User: The target is an acylphosphatase from Gammaproteobacteria.

Target sequence: MTSLCLKGRVRGKVQGVGFRQSTVTRARRLDLAGWVRNCEDGSVEVLIAGDPSAIAAMQQWLRSGPAGARVDELDLAPCEDQPGKGFVRR

Starting antibody Fv, with each chain numbered sequentially: VH: EVQLQQSGAELVKPGSSVKISCKTSGDTFTNRNINWVKQSHGKSLEWIGNIRADFDEIRYNQKFKGKATLTVDKSSSTAYIQLNSLTSEDSAVYYCARQGSTVTSPLSLAFAYWGQGTTLTVSS VL: DIVMTQSPASLSASVGDTVTITCRASEFISLWLTWYQQKQGGSPQLLVYAASNLADAVPSRFSGSGSGTQFSLKINRLQPEDFGTYYCQHNIIYPEAFGGGTKLEIK

Predicted structure:
């Protein structure tokens, strides 16, 4: 079964609104590997890896994020990174 | 409106090199992968690779490693492909293309914007 | 690498016809399949993304379907502006790959 890895940035009102923790919670529920972090430019960077159907579900959620967030841009692309097991906040 | 404007047609000799440009406007240049695609006469499209300026990330299709070199100039919002050691098999139309970005769709993986193409003819 | 196989390679049809073009992936790609239209003299243009979603301004006579490894593009009530070449593409893993194309010609 082909595994998919996407990496990129989420921009908007996405820091200080619980975005990273909500991303961890959702990604773990979907059994995805990867990570999420805040960037100095105010964006959130994310890497999600796993089953392609779970990735599609995660991408759909990332379009809105948690309550209180406003996602203006979602820029994900395939990546060759090999994340470790589990999903972590960085 | 996002636009990708490529440099003009090239006629070159075998063994030489060429550099094709792709200038973007209407959107933030650094946020997206710029993809390069080769189209030979009447043949399928071939993905050459992509480059993303904000991550300094470059990916190549293995078939084009050593043939193609991808670069960007952030100050002019321009991506480049350099093709080396040209042969007649490199004659083709070369496109730059970008993924769309929207919060309402997974369009970010599909190439929503394409340049007009640059015809390269390699002849002796 | 994932290979995309398109059929037919060419197709002749009349205005008003309904046509179907197929695309098969050599490995499971879920819904990560894109269709492009390229008219003579032009660049490829996004037509369908994520297997079944029409890009902006694409007429509803176009529809995409499929999941997994088998995908189809259907064009109802063919119009003169629909003639050209159609390509599928997967976007799931590098290298990305296109199908060989289907040239749709006026009969």
């Amino acid at each position: 079964m082909t595994s998919l890895c996407l990496k990129g940035r989420v921009r908007g009102k996405v820091q200080g609104v619980g975005f990273r923790q909500s991303t961890v919670t959702r990604a773990r529920r979907l059994d995805l590997a990867g990570w999420v972090r805040n960037c100095e430019d105010g964006s959130v960077e994310v890497l999600i890896a796993g089953d392609p159907s779970a990735i599609a579900a995660m991408q759909q959620w990332l379009r809105s994020g948690p309550a209180g967030a406003r996602v203006d841009e979602l820029d994900l692309a395939p990546c060759e990174d090999q994340p470790g097991k589990g999903f972590v906040r960085r | 409106e996002v636009q990708l404007q490529q440099s003009g047609a090239e006629l070159v000799k075998p063994g030489s090199s060429v550099k094709i440009s792709c200038k973007t406007s209407g959107d933030t240049f650094t946020n997206r992968n710029i993809n390069w695609v080769k189209q030979s006469h009447g043949k399928s499209l071939e993905w050459i690779g992509n480059i993303r300026a904000d991550f300094d990330e470059i990916r190549y299709n293995q078939k084009f490693k050593g043939k193609a070199t991808l670069t960007v100039d952030k100050s002019s919002s321009t991506a480049y492909i350099q093709l080396n050691s040209l042969t007649s098999e490199d004659s083709a139309v070369y496109y730059c293309a970008r993924q769309g970005s929207t919060v309402t769709s997974p369009l970010s993986l599909a190439f929503a914007y394409w340049g007009q193409g640059t015809t390269l003819t390699v002849s002796s | 690498d994932i290979v995309m196989t398109q059929s037919p390679a060419s197709l002749s049809a009349s205005v008003g016809d309904t046509v179907t073009i197929t695309c098969r992936a050599s490995e499971f790609i879920s819904l990560w399949l894109t269709w492009y239209q390229q008219k003579q003299g032009g660049s490829p243009q996004l037509l369908v993304y994520a297997a079944s979603n029409l890009a902006d301004a694409v007429p509803s006579r176009f529809s995409g379907s499929g999941s997994g490894t088998q995908f189809s593009l259907k064009i109802n009530r063919l119009q003169p502006e629909d003639f050209g070449t159609y390509y599928c593409q997967h976007n799931i893993i590098y290298p990305e790959a296109f199908g060989g194309g289907t040239k749709l010609e006026i009969k």

All structures and binding effects discussed here are computed, and none has been measured.

With the starting design as the reference, what does heavy-chain F55V do?

Reply: Heavy-chain Phe55, in CDR-H2, lies against the target's strand residues Gly8, Arg9 and Glu45. The mutation is predicted to be strongly damaging, and the reference stays. The mutant cannot be placed reliably on the target, so its contacts are unknown. A broad ring can cover the backbone exposed at a glycine, and valine is probably too short to do so.

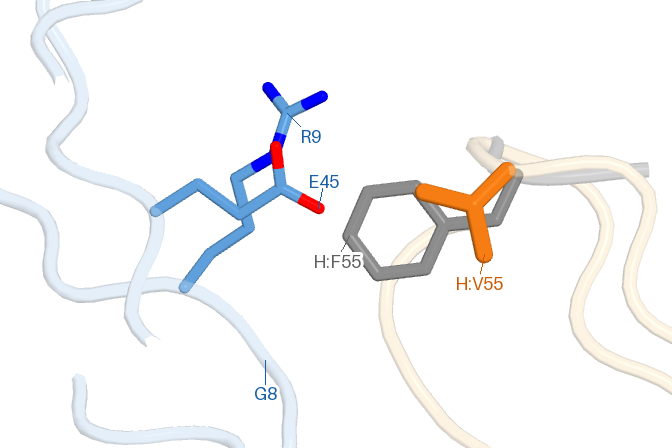
Heavy-chain F55V is laid onto the earlier design's pose by target Gly8, Arg9 and Glu45, with the old side chain gray, the new one orange and the target's residues blue. Dashes in these pictures mark polar contacts in a single prediction; the text follows the consensus of the predictions, so the two can differ.

User: What about its neighbor, with heavy-chain D54Y?

Reply: Heavy-chain Asp54 has no consistent contact with the target. Tyrosine here is predicted to be highly advantageous, and this mutant becomes the reference.

The new ring rests against target Arg9 and Glu45, taking over those contacts from heavy-chain Phe55, and forms a hydrogen bond with Glu45. Elsewhere, heavy-chain Asn31 gains a hydrogen bond to target Arg9, heavy-chain Arg52 gains one to the backbone of target Lys7, and heavy-chain Thr102 meets target Gln59. Tyrosine probably suits this patch because it offers both a flat face for the long charged side chains and a hydroxyl for the carboxylate.

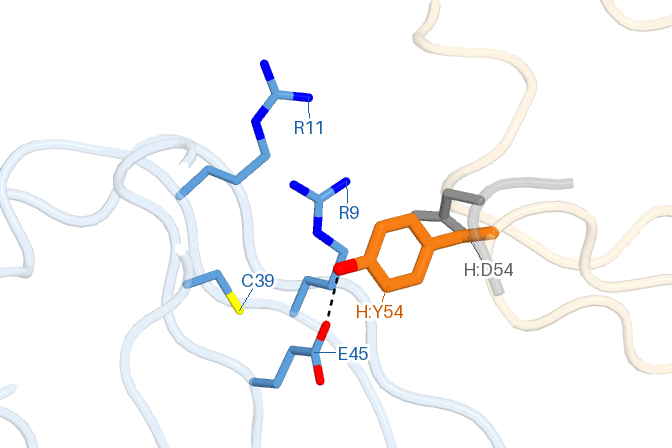
Heavy-chain D54Y is shown with target Arg9, Arg11, Cys39 and Glu45.

User: How does light-chain W32S fare?

Reply: Light-chain Trp32, in CDR-L1, touches target Leu4 on a strand and Ile55 and Ala56 on a helix, and hydrogen-bonds to the backbone of Pro52. Serine is predicted to be severely damaging, so Trp32 stays. No dependable binding arrangement emerges for the mutant. Such a small polar side chain likely leaves this hydrophobic patch uncovered.

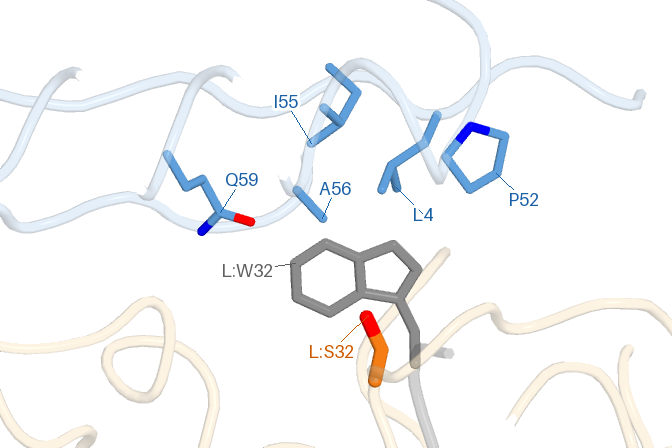
Light-chain W32S is shown with target Leu4, Pro52, Ile55, Ala56 and Gln59.

User: And heavy-chain S101N, in CDR-H3?

Reply: Heavy-chain Ser101 only grazes target Leu74 and Asp75. The mutation is predicted to be tolerated, with no real change, and is not carried forward. Asparagine brushes target Asp72, Glu73 and Leu74 just as lightly, while heavy-chain Thr102 loses touch with target Gln59. Neither side chain seems engaged enough to matter much.

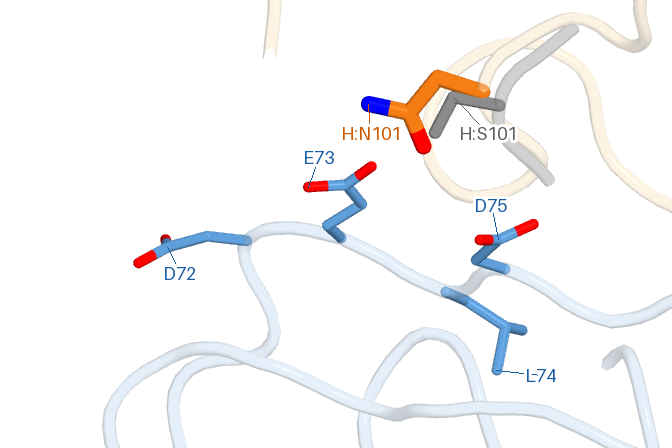
Heavy-chain S101N is shown with target Asp72, Glu73, Leu74 and Asp75.

User: What happens with heavy-chain L107I?

Reply: Heavy-chain Leu107, also in CDR-H3, leans on the target helix at Ala56 and Gln60. Isoleucine is predicted to be neutral, leaving the reference as it is. It contacts target Gln59 instead, and the backbone of heavy-chain Pro106 gains a hydrogen bond to that residue as heavy-chain Thr102 loses contact with it. The loop appears to trade one set of helix contacts for a comparable one.

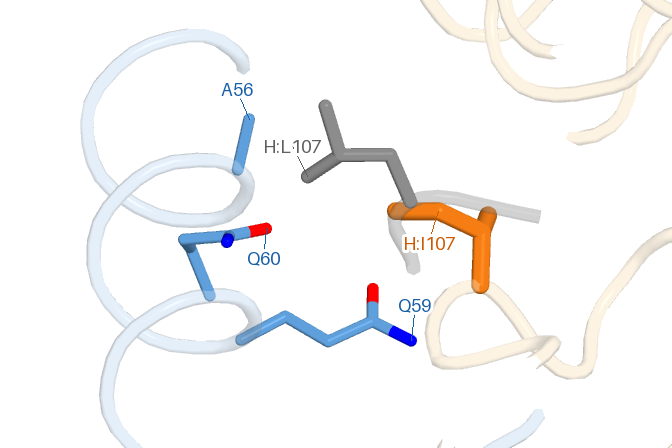
Heavy-chain L107I is shown with target Ala56, Gln59 and Gln60.

User: What is the effect of heavy-chain S108T?

Reply: Heavy-chain Ser108 has only marginal contact with target Gln59. Threonine is predicted to be tolerated without gain, so serine is kept. The contact remains marginal, and the added methyl group presumably finds little to touch or disturb.

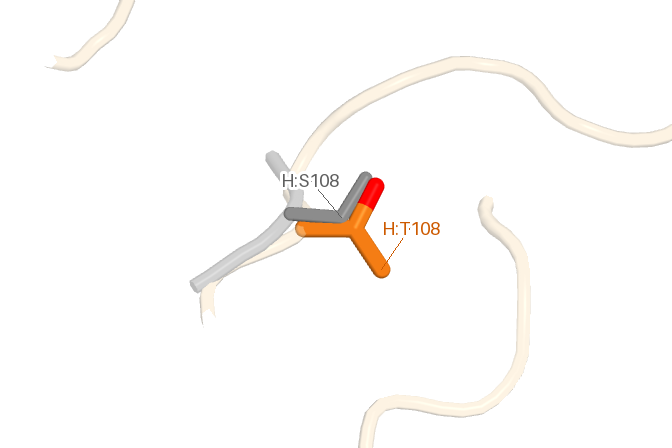
Heavy-chain S108T is shown with no target residue close enough to be drawn.

User: What about heavy-chain R32N, in CDR-H1?

Reply: Heavy-chain Arg32 lies against the target's strand residue Asp75 and forms a salt bridge with it. Replacing it with asparagine is predicted to be tolerated, with binding about the same, and the reference is unchanged.

Asparagine makes no lasting target contact. Heavy-chain Thr102 also loses its contact with target Gln59 and its backbone hydrogen bond with target Leu74. The salt bridge therefore seems dispensable, perhaps because pairing the charges only just repays the cost of taking them out of water.

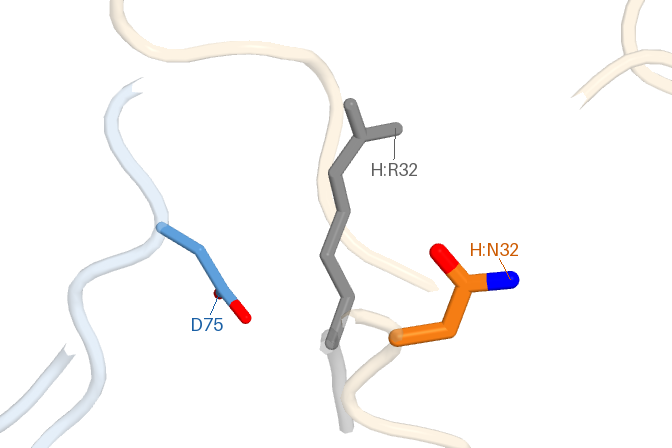
Heavy-chain R32N is shown with target Asp75.

User: How does light-chain S30R turn out?

Reply: Light-chain Ser30, in CDR-L1, sits against target Pro52 and hydrogen-bonds to target Ser53. Arginine is predicted to be very damaging and is not adopted. The mutant has no trustworthy modelled position on the target. Serine fits close to the helix here, so a long charged side chain may simply lack room.

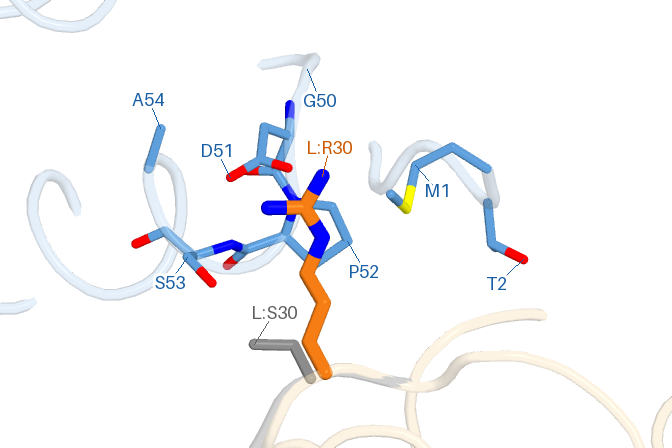
Light-chain S30R is laid onto the earlier design's pose by target Met1, Thr2 and Gly50 through Ala54.

User: What does heavy-chain Y54H do?

Reply: Heavy-chain Tyr54 covers target Arg9 and Glu45 and hydrogen-bonds to the latter. Histidine is predicted to be damaging, so tyrosine remains.

Histidine still touches both residues and forms hydrogen bonds with both, so the local contacts do not readily explain the loss. In CDR-H3, however, heavy-chain Thr102 loses target Gln59 and its backbone bond with Leu74, and heavy-chain Val103 comes away from target Leu74. The smaller ring may cover the patch less well or seat the antibody a little differently.

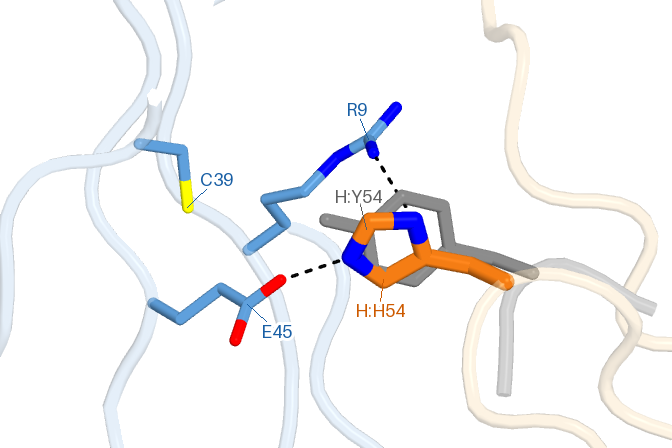
Heavy-chain Y54H is shown with target Arg9, Cys39 and Glu45.

User: And heavy-chain S108D?

Reply: Heavy-chain Ser108 just skims target Gln59. For aspartate the predicted effect is damaging, and the reference keeps serine.

Aspartate skims Gln59 too, but the same Thr102 and Val103 contacts disappear as with Y54H, and heavy-chain Asp27 comes near the like-charged target Glu73. Since threonine is tolerated here, the negative charge may be what unsettles the loop, though the residue's own contacts do not show how.

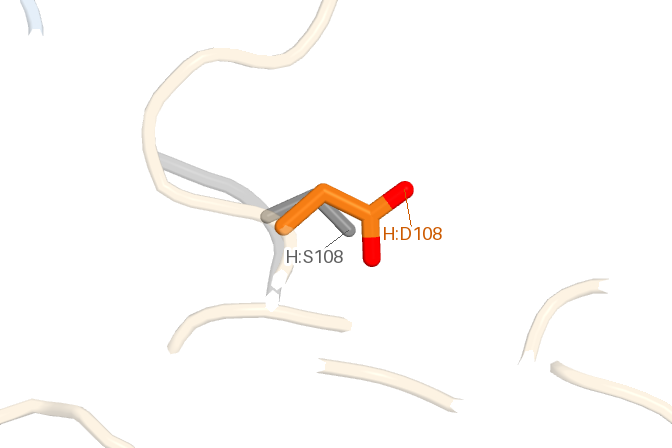
Heavy-chain S108D is shown with no target residue near enough to be drawn.

User: What happens with heavy-chain R32Y?

Reply: Heavy-chain Arg32 is in contact with target Asp75 and salt-bridged to it. This mutation is predicted to be damaging, and arginine stays.

Tyrosine touches Asp75 and hydrogen-bonds to target Glu73, while heavy-chain Arg52 picks up a salt bridge with Asp75. Meanwhile, light-chain Phe28 loses a backbone hydrogen bond to target Thr2, and light-chain Trp32 loses target Ile55. Losing arginine is unlikely to be the cause, because asparagine is tolerated. More plausibly, accommodating the rigid ring shifts the interface.

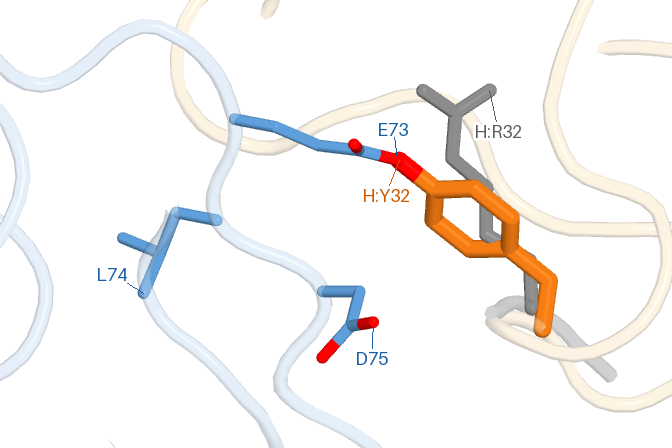
Heavy-chain R32Y is shown with target Glu73, Leu74 and Asp75.

User: How about light-chain W32Y?

Reply: Light-chain Trp32 spans target Leu4, Ile55 and Ala56, with a hydrogen bond to the Pro52 backbone. Tyrosine is predicted to be advantageous, and the mutant, which also carries heavy-chain Tyr54, becomes the reference.

Tyrosine keeps the Leu4 contact and exchanges the others for a hydrogen bond to target Gln59. Light-chain Glu27 and Ser30 lose their hydrogen bonds to target Thr2 and Ser53, respectively, and heavy-chain Thr102 leaves target Gln59. Taken with the serine result, this suggests that the site needs a ring over Leu4 and rewards a hydroxyl that can reach Gln59.

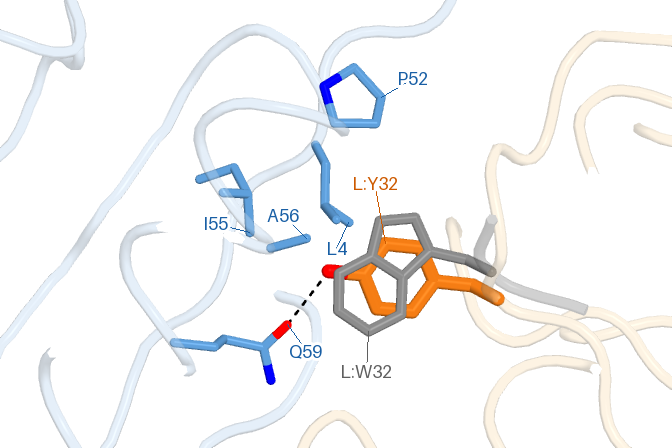
Light-chain W32Y is shown with target Leu4, Pro52, Ile55, Ala56 and Gln59.

User: What does heavy-chain S101N do in this reference?

Reply: Heavy-chain Ser101 still makes only glancing contact with target Leu74 and Asp75. Asparagine is again predicted to be neutral and is not kept. This time it forms a hydrogen bond to the Leu74 backbone, which may do little more than replace a bond to water.

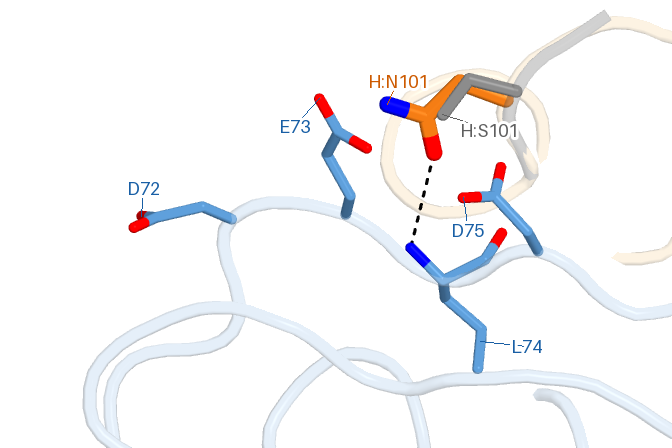
Heavy-chain S101N is shown with target Asp72, Glu73, Leu74 and Asp75.

User: And heavy-chain Y54D, which restores the starting residue?

Reply: Heavy-chain Tyr54 rests on target Arg9 and Glu45 and is hydrogen-bonded to Glu45. The reversion is predicted to be damaging, so the reference holds.

Aspartate now forms a salt bridge with Arg9, and heavy-chain Phe55 regains contact with Glu45. However, the hydrogen bonds from heavy-chain Asn31 to target Arg9 and from heavy-chain Arg52 to the target Lys7 backbone are lost. A charge pair apparently cannot replace the ring and the bonds that accompany it.

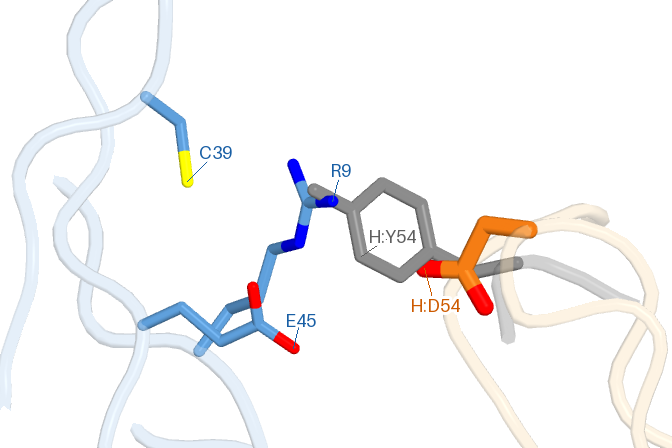
Heavy-chain Y54D is shown with target Arg9, Cys39 and Glu45.

User: What about heavy-chain Y54P?

Reply: The same tyrosine, with its contacts to target Arg9 and Glu45, is replaced. Proline is predicted to be strongly damaging and is dropped.

It hardly reaches Arg9, and heavy-chain Asn31 loses its hydrogen bond to that residue. Asn31 does settle against target Arg11, and heavy-chain Phe55 against Glu45. Proline has neither an aromatic face nor a polar group, and its constrained backbone may distort CDR-H2, which could explain why it fares worse than aspartate.

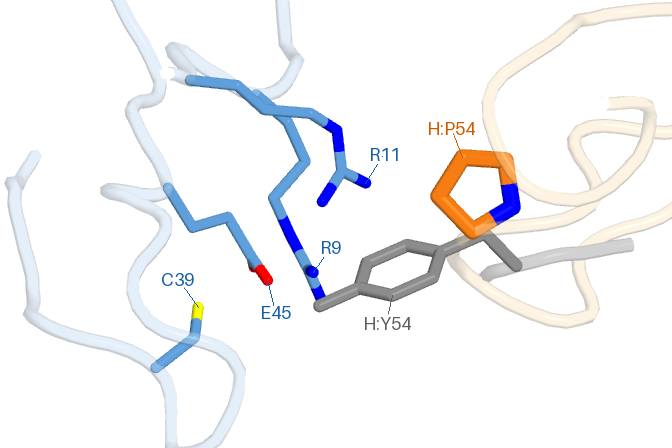
Heavy-chain Y54P is shown with target Arg9, Arg11, Cys39 and Glu45.

User: How does heavy-chain R32Y fare alongside light-chain Tyr32?

Reply: Heavy-chain Arg32 retains its contact and salt bridge with target Asp75 in this reference. Once more the mutation is predicted to be damaging, and it is not carried forward.

Tyrosine hydrogen-bonds to target Glu73 and lies against Glu73 and Asp75, and heavy-chain Arg52 again pairs with Asp75. No light-chain contacts are lost this time, so those earlier losses cannot be the whole explanation. The ring may fit poorly by this acidic strand, but the contacts leave the cause open.

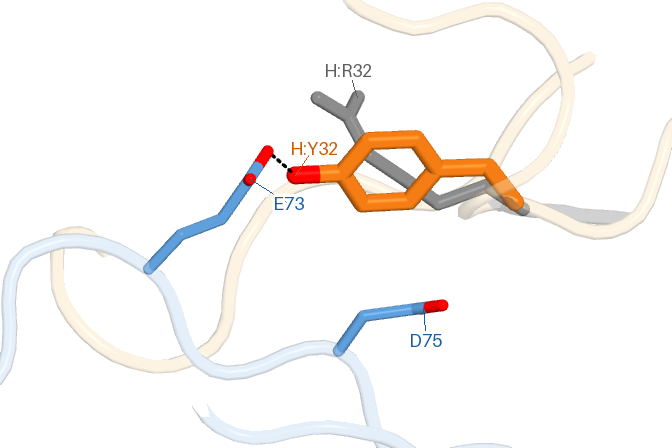
Heavy-chain R32Y is shown with target Glu73 and Asp75.

User: Which design is best overall, and what does this target want from a binder?

Reply: The best carries heavy-chain D54Y/light-chain W32Y. It is predicted to bind far better than the starting design, with a confidently modelled interface.

Final sequence: VH: EVQLQQSGAELVKPGSSVKISCKTSGDTFTNRNINWVKQSHGKSLEWIGNIRAYFDEIRYNQKFKGKATLTVDKSSSTAYIQLNSLTSEDSAVYYCARQGSTVTSPLSLAFAYWGQGTTLTVSS VL: DIVMTQSPASLSASVGDTVTITCRASEFISLYLTWYQQKQGGSPQLLVYAASNLADAVPSRFSGSGSGTQFSLKINRLQPEDFGTYYCQHNIIYPEAFGGGTKLEIK

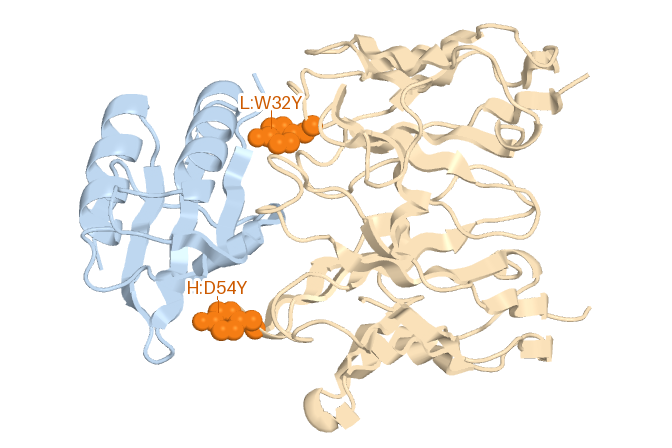
The whole final complex is shown with the target pale blue, the binder pale orange and the side chains that differ from the start as orange spheres.

The predictions favor aromatic side chains at two patches. On the target's strands, heavy-chain Tyr54 covers Arg9 and bonds to Glu45, while heavy-chain Phe55 lies over Lys7 and Gly8. Between strand and helix, light-chain Tyr32 covers target Leu4 and bonds to Gln59. Nearby, at target Pro52, a small serine is favored over arginine at light-chain position 30.

CDR-H3 adds hydrogen bonds to the target backbone at Leu74 and Leu76 and nonpolar contacts with Leu6, Pro78 and the helix, although most of these are untested by mutation. Conservative changes at heavy-chain positions 101, 107 and 108 are predicted to make little difference, as is asparagine at heavy-chain position 32.

The predictions argue against small residues at heavy-chain position 55 or light-chain position 32, and against histidine, aspartate and especially proline at heavy-chain position 54. They also disfavor aspartate at heavy-chain position 108 and tyrosine at heavy-chain position 32. An extra hydrogen bond or salt bridge alone is not enough to expect tighter binding: the favored mutations combine a well-placed ring with a polar contact.